# Reading a designed interface on a DUF3168 domain: what each edit does around an exposed tryptophan

The residue that gives this site its character is a tryptophan, carried on a loop beside a sheet edged with acidic side chains. The target is a DUF3168 domain-containing protein from Pedobacter, and the sequence shown may be only one domain of it. The binder is a 77-residue minibinder built from three helices. All structures and binding outcomes here come out of a computer model; nothing has been measured.

Target: MKTAFDIVKDVRGMINVPEVLNYIDGKIYPFVMPSNSSKQNITVSVLSANNDWMQEATVNIRIHSPNINGTLPDLKHYDLISKIICSLTDSQYRDTFHTEVIEPGRLYRDQDGSHVCVVQIDYYSIQNNYKNI

Starting binder: MEPPRELLRKILRLYAKGKKLARKARKNKKDKKAREEALRELKELIEEIEEYYDDPDYRELYKLLRRSVARLLRAAQ

In silico complex, binder last:
């Protein structure tokens, strides 16, 4: 059985690579990033999961970048990173899981005026104990 | 008794295909031809899965897969 921690580890592992890291000044964090960070960070979290013979989860990959001129979203960064992340996660088959991109990047504005771009993916994994379910 | 990695990858690929087709049918409610094509491909996928029942070692795994894909088809109709 995959836990949310296993799922985040699997997905973070897919994108914690030079193709992404060379274009951000921050890090890729499981679940949450430091609250006082002003860097270009990425977080990976599980929105929902089920516990069937085929485990399914929805995973959010959140791309953060400081506003330009205090107010404007960093559109060039979000466009670049979302494209790279989609290429790394869309229709990807691994030994114990695979992923599909569902939302290739959607820009949100938070209550504090900052922005975040979300790539949403589906995660599928066959349970080791599928015969018991 | 443990399935080979190639089989698990195949099962995952087939399930992912079913999910993608169901999503396509749901997204194209107003495009009747695209929706009907996605539903037809889902039905063909179910038939493909049933052809794997000849494998006595993993027949039950394929039955689980068929059940899940059939659920996707019913929800998409």
């Amino acid at each position: 059985m995959k836990t949310a921690f296993d799922i985040v580890k699997d997905v973070r592992g897919m994108i914690n690579v030079p193709e992404v890291l060379n274009y951000i000044d921050g890090k890729i964090y499981p679940f949450v990033m430091p609250s006082n960070s002003s860097k270009q960070n990425i977080t990976v979290s599980v929105l929902s999961a089920n516990n069937d013979w085929m485990q399914e989860a929805t995973v959010n990959i959140r791309i953060h970048s400081p506003n330009i001129n205090g107010t404007l979203p960093d559109l060039k960064h979000y466009d670049l990173i979302s494209k790279i992340i989609c290429s790394l996660t869309d229709s990807q088959y691994r030994d114990t899981f695979h992923t599909e991109v569902i939302e290739p990047g959607r820009l949100y504005r938070d209550q504090d005026g900052s922005h975040v771009c979300v790539v949403q993916i589906d995660y599928y994994s066959i349970q080791n104990n599928y015969k018991n379910i | 008794m443990e399935p080979p990695r190639e089989l698990l990858r195949k099962i995952l690929r087939l399930y992912a295909k079913g999910k993608k087709l169901a999503r396509k049918a749901r997204k194209n409610k107003k495009d009747k031809k695209a929706r009907e094509e996605a539903l037809r491909e889902l039905k063909e996928l179910i038939e493909e899965i049933e052809e794997y029942y000849d494998d006595p070692d993993y027949r039950e795994l394929y039955k689980l897969l068929r059940r899940s894909v059939a659920r996707l088809l019913r929800a998409a109709q």

The tryptophan is target Trp53. In the starting model, binder Leu61, Leu64 and Leu65 on helix 3 cover it, with help from Ile11 on helix 1. Binder Leu12 sits deeper, among target Met54, Phe97, His98, Tyr124, Ser125 and Ile126. Around this greasy centre, charges pair up: binder Arg5 and Arg9 with target Asp95, Lys19 with Glu56, Lys20 with Glu100, Arg23 with Asp122, and Arg71 with Asp52. Each step below starts from the best design so far, called the parent sequence.

## Helix 3 against Trp53

Step 1 is p.Leu64Phe. Leu64 lies on helix 3 and packs against target Trp53 and Tyr130. The p.Leu64Phe variant's affinity for the target is estimated to be lower than that of the parent sequence, so the edit is dropped. Phe64 still meets the same two residues, so the contact list doesn't explain the loss. Possibly the bulkier ring fits less well in a space that suits leucine.

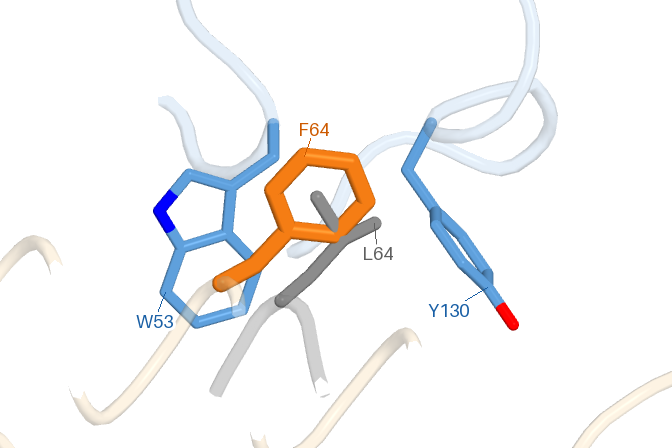
Close-up of p.Leu64Phe with target Trp53 and Tyr130, the old side chain in gray, the new one in orange and the target's residues in blue. Here and below, any dashes link polar atoms that lie close in one sampled model; the text counts only contacts that most of the models share.

## The start of helix 1, between Ile126 and Asp95

Step 2 is p.Leu8Lys. Leu8, near the start of helix 1, rests on target Ile126 and nothing else. Binding to the target under p.Leu8Lys is predicted to be improved, and the edit is carried forward. Lys8 keeps the Ile126 contact, while some neighbours lose theirs, including Arg9's salt bridge with Asp95. The contacts therefore don't account for the gain; perhaps a charged side chain is simply more at ease than leucine in such a lightly covered spot.

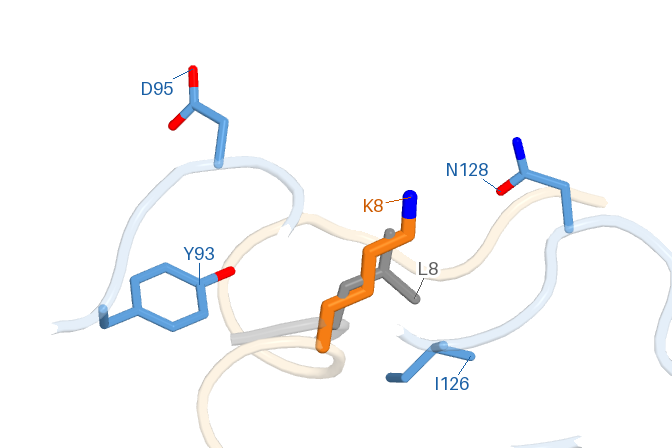
Close-up of p.Leu8Lys with target Tyr93, Asp95, Ile126 and Asn128.

Step 3 is p.Lys8Glu/p.Lys19Arg. Lys8 touches Ile126; Lys19, further along helix 1, forms a salt bridge with target Glu56 and lies against Tyr124. Adding this pair to the binder should, by prediction, make binding weaker, and the parent sequence stays. Arg19 reproduces both of the lysine's contacts. Glu8 turns to the target's strand, with a hydrogen bond to Tyr93 and packing on Thr96. One possible cost is bringing a negative charge towards the side of the site where Asp95 sits.

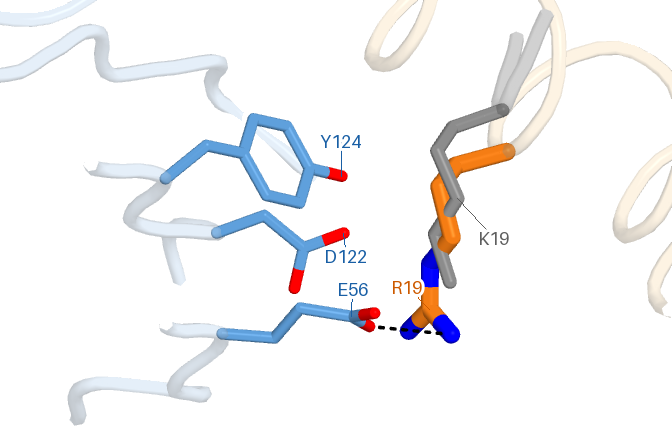
Close-up of p.Lys19Arg with target Glu56, Asp122 and Tyr124.

Step 4 is p.Arg5Asp/p.Leu65Phe. Arg5 holds a salt bridge with target Asp95, and Leu65 on helix 3 packs on Trp53. The binder is changed by both edits at once, and what follows for binding, in the model, is impairment. Neither is kept. Asp5 has no lasting contact, although Arg9 takes up the bridge to Asp95; Phe65 still packs on Trp53. An acid in place of a base facing Asp95 is a likely contributor, but the two edits can't be separated.

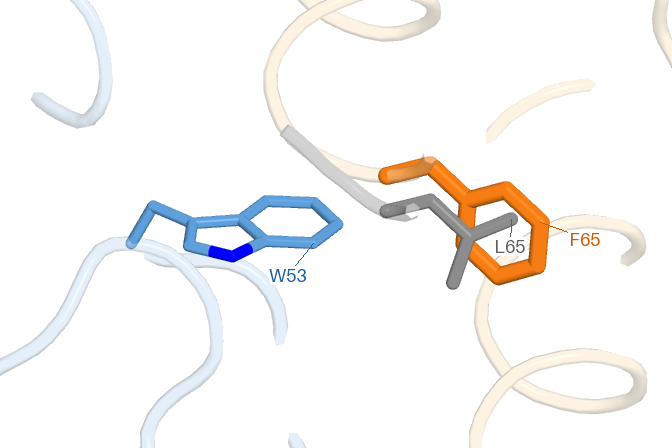
Close-up of p.Leu65Phe with target Trp53.

Step 5 is p.Arg9Lys/p.Arg13Gly. In the current parent, Arg9 packs on target Tyr93, and Arg13, one turn further along, has no lasting contact. The verdict for p.Arg9Lys/p.Arg13Gly: binder likely tighter than the parent sequence, as predicted. Both edits are carried forward. Lys9 still packs on Tyr93, and Gly13 makes only slight contact with His98. Meanwhile Arg5 shifts from its Asp95 bridge to Tyr93. Nothing here explains the gain, which is surprising because glycine usually makes a helix less stable.

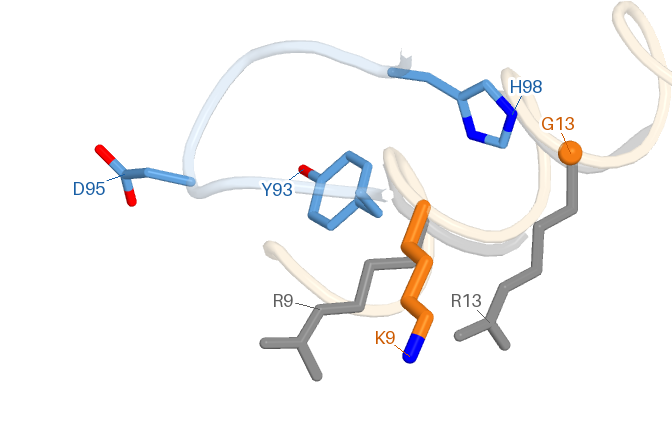
Close-up of p.Arg9Lys/p.Arg13Gly with target Tyr93, Asp95 and His98.

Step 6 is p.Arg5Lys/p.Lys8Glu. Arg5 now packs on Tyr93, and Lys8 on Ile126. The variant's affinity for the target is estimated to be close to that of the parent sequence, so the parent stays. Lys5 forms a salt bridge with Asp95. Glu8's side chain hydrogen-bonds to Tyr93 and to the backbone of Thr96, but it also sits near Asp95, a like charge. The new polar contacts and that repulsion may roughly cancel.

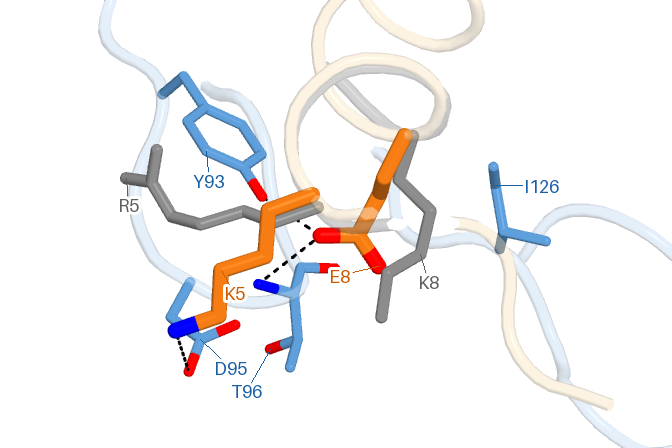
Close-up of p.Arg5Lys/p.Lys8Glu with target Tyr93, Asp95, Thr96 and Ile126.

## Helix 3 near Lys131

Step 7 is p.Glu60Met. Glu60, near the start of helix 3, has no lasting contact with the target. Binding to the target under p.Glu60Met is predicted to be impaired, and glutamate stays. Met60 does gain a contact, packing on target Lys131, so an extra contact isn't automatically a benefit. The edit removes a negative charge close to a lysine, which may be what costs it.

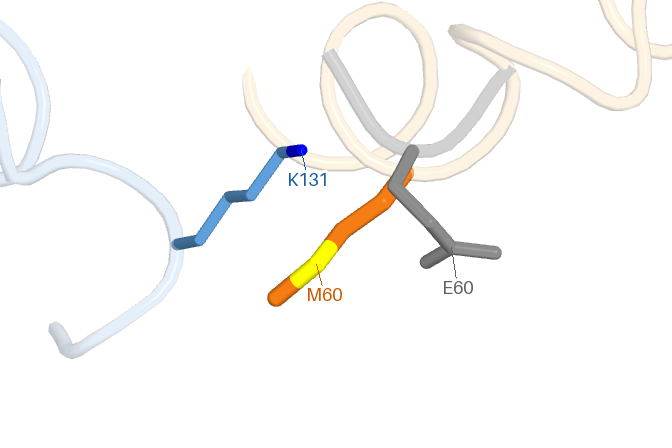
Close-up of p.Glu60Met with target Lys131.

## Tyr93, Asp95 and Thr96

Step 8 is p.Lys8Glu/p.Lys19Arg/p.Leu72Met. Lys8 packs on Ile126, Lys19 bridges to Glu56, and Leu72, late in helix 3, touches nothing on the target. Adding the three edits should make binding tighter, the model says, and all three are carried forward. Glu8 again hydrogen-bonds to Tyr93 and the Thr96 backbone, Arg19 keeps the Glu56 bridge and regains Tyr124, and Met72 remains out of contact. Arg5 also bridges to Asp95 once more, which may help offset the charge of Glu8. The first two edits fail together in step 3, so either the changed parent or Met72 makes the difference; the model doesn't show which.

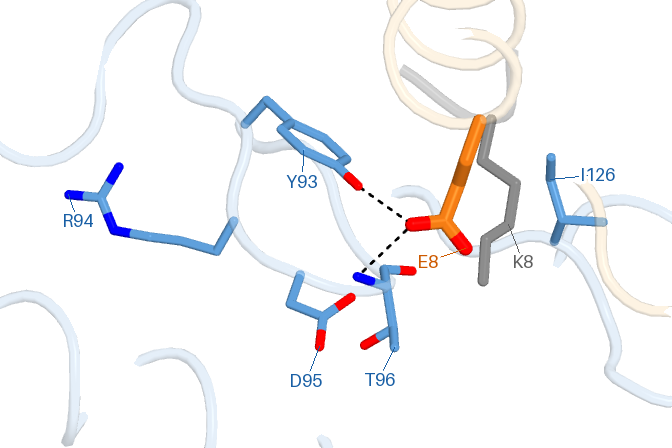
Close-up of p.Lys8Glu with target Tyr93, Arg94, Asp95, Thr96 and Ile126.

Step 9 is p.Arg5Lys/p.Glu51Ala. Arg5 packs on Tyr93 and bridges to Asp95; Glu51, on helix 2, faces no target residue. The binder is changed by both edits, and what follows for binding is, by prediction, no net effect. The parent sequence stands. Lys5 keeps the bridge to Asp95, and Ala51 is as uninvolved as the glutamate. Keeping the positive charge at position 5 probably matters more than which base supplies it.

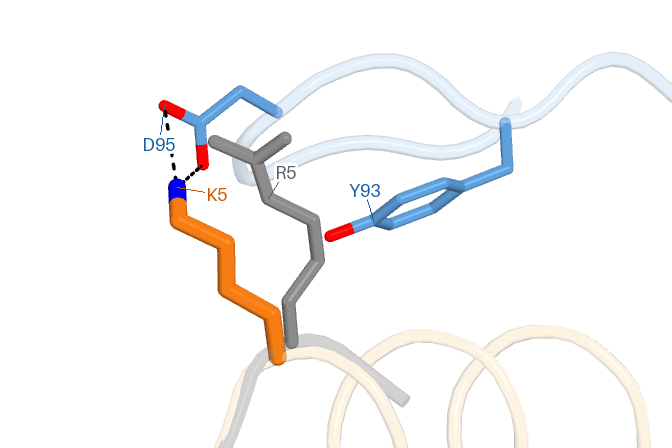
Close-up of p.Arg5Lys with target Tyr93 and Asp95.

Step 10 is p.Arg5Asn/p.Lys20Ser/p.Leu65Ser. Arg5 bridges to Asp95, Lys20 bridges to target Glu100, and Leu65 packs on Trp53. The verdict for the triple edit: binder likely far looser than the parent sequence, as predicted. None is kept. Asn5 is left with a hydrogen bond from its own backbone to Tyr93, Ser20 reaches nothing, and Ser65 still touches Trp53. Glu8 also loses its hold on Tyr93. Losing two positive charges that face acids is a plausible cause, though the share of each edit is unknown.

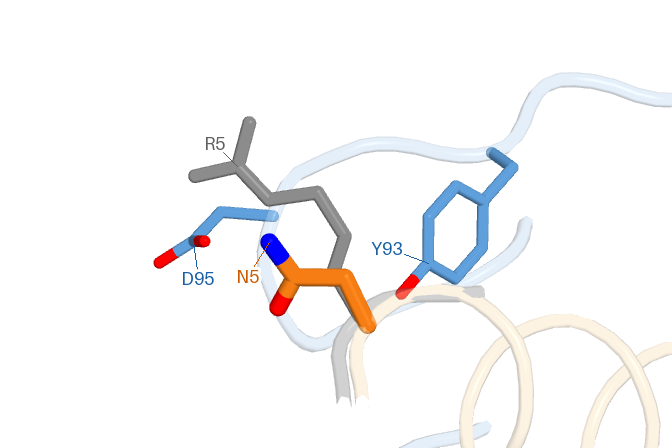
Close-up of p.Arg5Asn with target Tyr93 and Asp95.

## Both helices, from Tyr93 to Trp53 and Glu56

Step 11 is p.Glu8Asn/p.Leu61Arg/p.Leu64Ile. Glu8 has its hydrogen bonds to Tyr93 and Thr96, Leu61 packs on Trp53 and Tyr130, and Leu64 packs on Trp53. The triple variant's affinity is estimated to be lower than that of the parent sequence, which is retained. Asn8 falls back on Ile126, Arg61 makes only slight contact with Ile126 and Asn132, and Ile64 stays on Trp53. Putting a charged side chain where leucine covers an aromatic patch may be part of the problem.

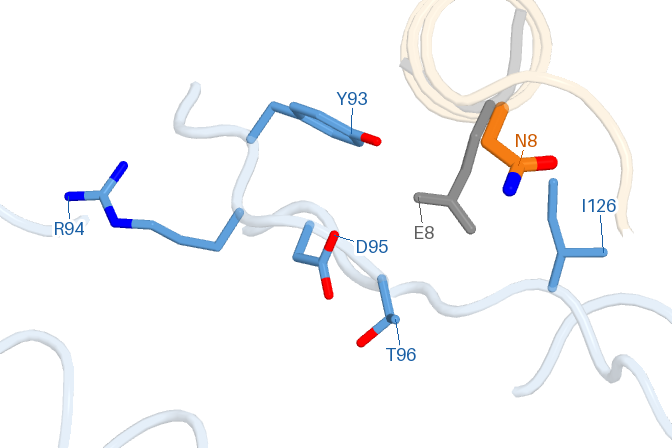
Close-up of p.Glu8Asn with target Tyr93, Arg94, Asp95, Thr96 and Ile126.

Step 12 is p.Lys9Glu, a full charge reversal. Lys9 packs on Tyr93. Binding to the target under p.Lys9Glu is predicted to be preserved, and the parent stays. Glu9 also packs on Tyr93. The contact probably depends little on the charge at the tip of the side chain.

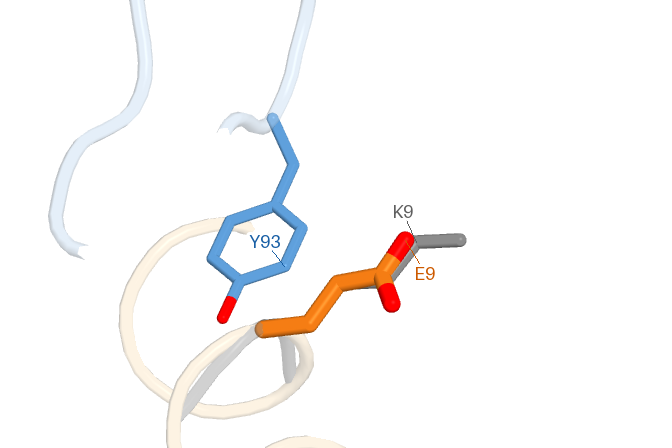
Close-up of p.Lys9Glu with target Tyr93.

Step 13 is p.Glu8Ser/p.Arg23Gln. Glu8 bonds to Tyr93 and Thr96; Arg23, towards the end of helix 1, packs on target Ile102 and bridges to Asp122. Adding the pair should make binding much weaker, according to the model, so both are dropped. Ser8 only grazes Tyr93 and Ile126, and Gln23 only grazes Ile102. Uncharged glutamine can't form the salt bridge to Asp122, a likely part of the loss.

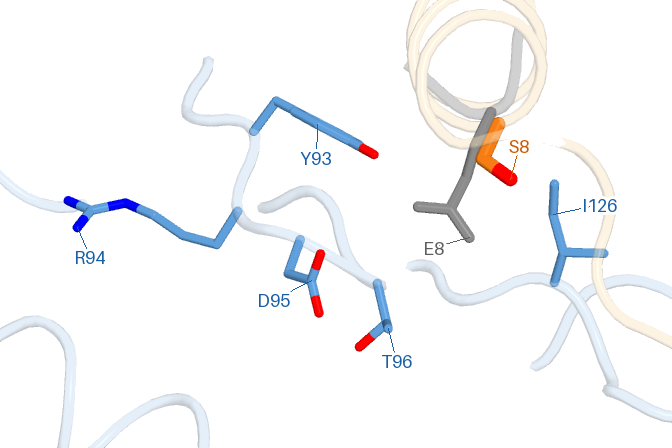
Close-up of p.Glu8Ser with target Tyr93, Arg94, Asp95, Thr96 and Ile126.

Step 14 is p.Glu8Lys/p.Arg19Leu. Glu8 has the same contacts as before, and Arg19 bridges to Glu56 while lying on Tyr124. The binder is changed at both positions, and what follows for binding is a large predicted impairment. The parent sequence stays. Lys8 returns to Ile126, and Leu19 keeps Tyr124 but not the bridge. Leaving Glu56 without its charged partner at position 19 is one probable cost.

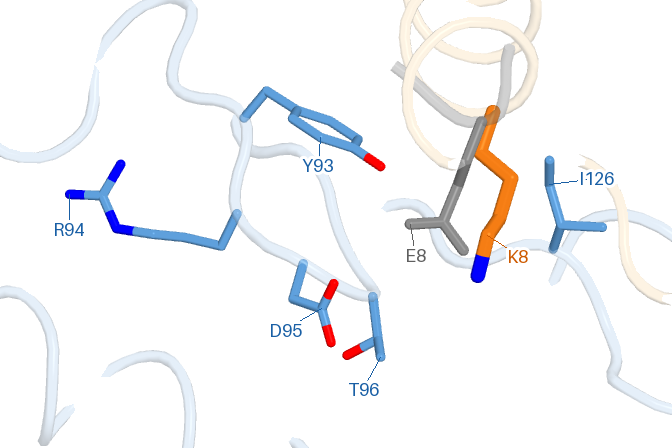
Close-up of p.Glu8Lys with target Tyr93, Arg94, Asp95, Thr96 and Ile126.

Step 15 is p.Arg19Lys alone. Arg19 has the Glu56 bridge and the Tyr124 contact. The verdict for p.Arg19Lys: binder likely on par with the parent sequence, as predicted, so arginine stays. Lys19 makes both contacts too, as expected of another long, positively charged side chain.

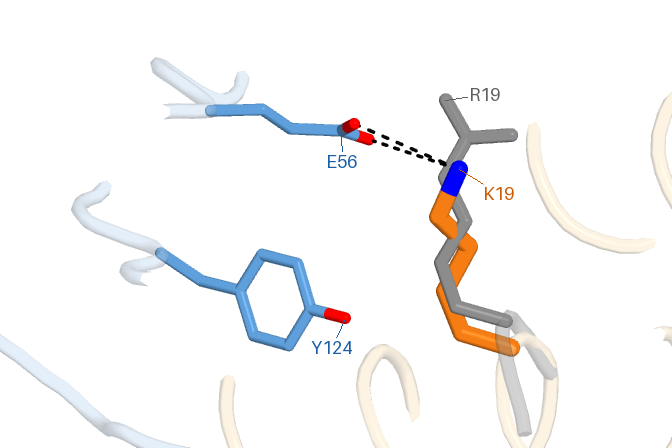
Close-up of p.Arg19Lys with target Glu56 and Tyr124.

## The chain start and Asp52

Step 16 is p.Met1Pro/p.Arg67Leu. Met1 hydrogen-bonds through its backbone to Tyr130, and Arg67 on helix 3 lightly touches Asp52. The variant's affinity is estimated to be close to that of the parent sequence, which is kept. Pro1 brushes Tyr130 and Lys131, and Leu67 reaches nothing. Both original contacts probably contribute little.

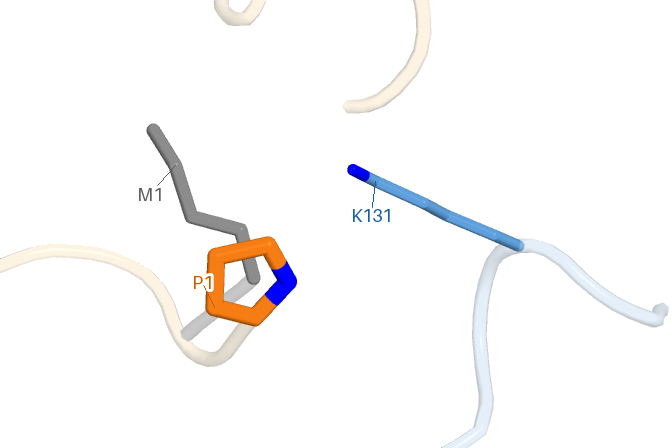
Close-up of p.Met1Pro with target Lys131.

The best design is therefore the one from step 8. It differs from the start by p.Leu8Glu, p.Arg9Lys, p.Arg13Gly, p.Lys19Arg and p.Leu72Met, and is predicted to bind far better than the start.

Final binder: MEPPRELEKKILGLYAKGRKLARKARKNKKDKKAREEALRELKELIEEIEEYYDDPDYRELYKLLRRSVARMLRAAQ

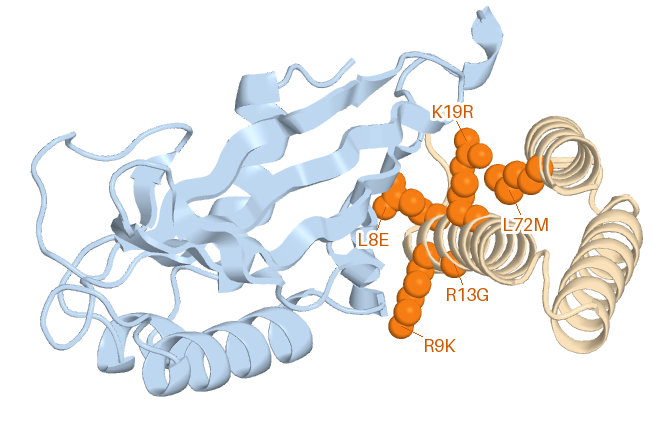
The whole final complex, with the target in pale blue, the binder in pale orange and the side chains that differ from the start as orange spheres.

## What this target wants from a binder

The predictions favor leucine at binder positions 61, 64 and 65, over target Trp53. Phenylalanine at 64 loses on its own; the other replacements there lose only in company, so their individual costs are uncertain. Ile11, Leu12 and Tyr15 are never varied, but their many contacts argue for leaving them alone.

Around that centre, the predictions favor positive charge facing the target's acids. Position 5 accepts arginine or lysine opposite Asp95, while the variants with aspartate or asparagine there do worse. Position 19 takes either base opposite Glu56. Lys20 and Arg23 look worth keeping for Glu100 and Asp122, though each is replaced only alongside other edits.

Position 8 depends on context. Glutamate can bond to Tyr93 and Thr96, yet it helps in one combination and not in others. Position 9 is tolerant, with lysine and glutamate predicted to be equal. The benefit of glycine at 13 can't be separated from that of lysine at 9.

What to avoid, on these predictions, is an acid at position 5, methionine in place of Glu60, and removing several charged partners at once.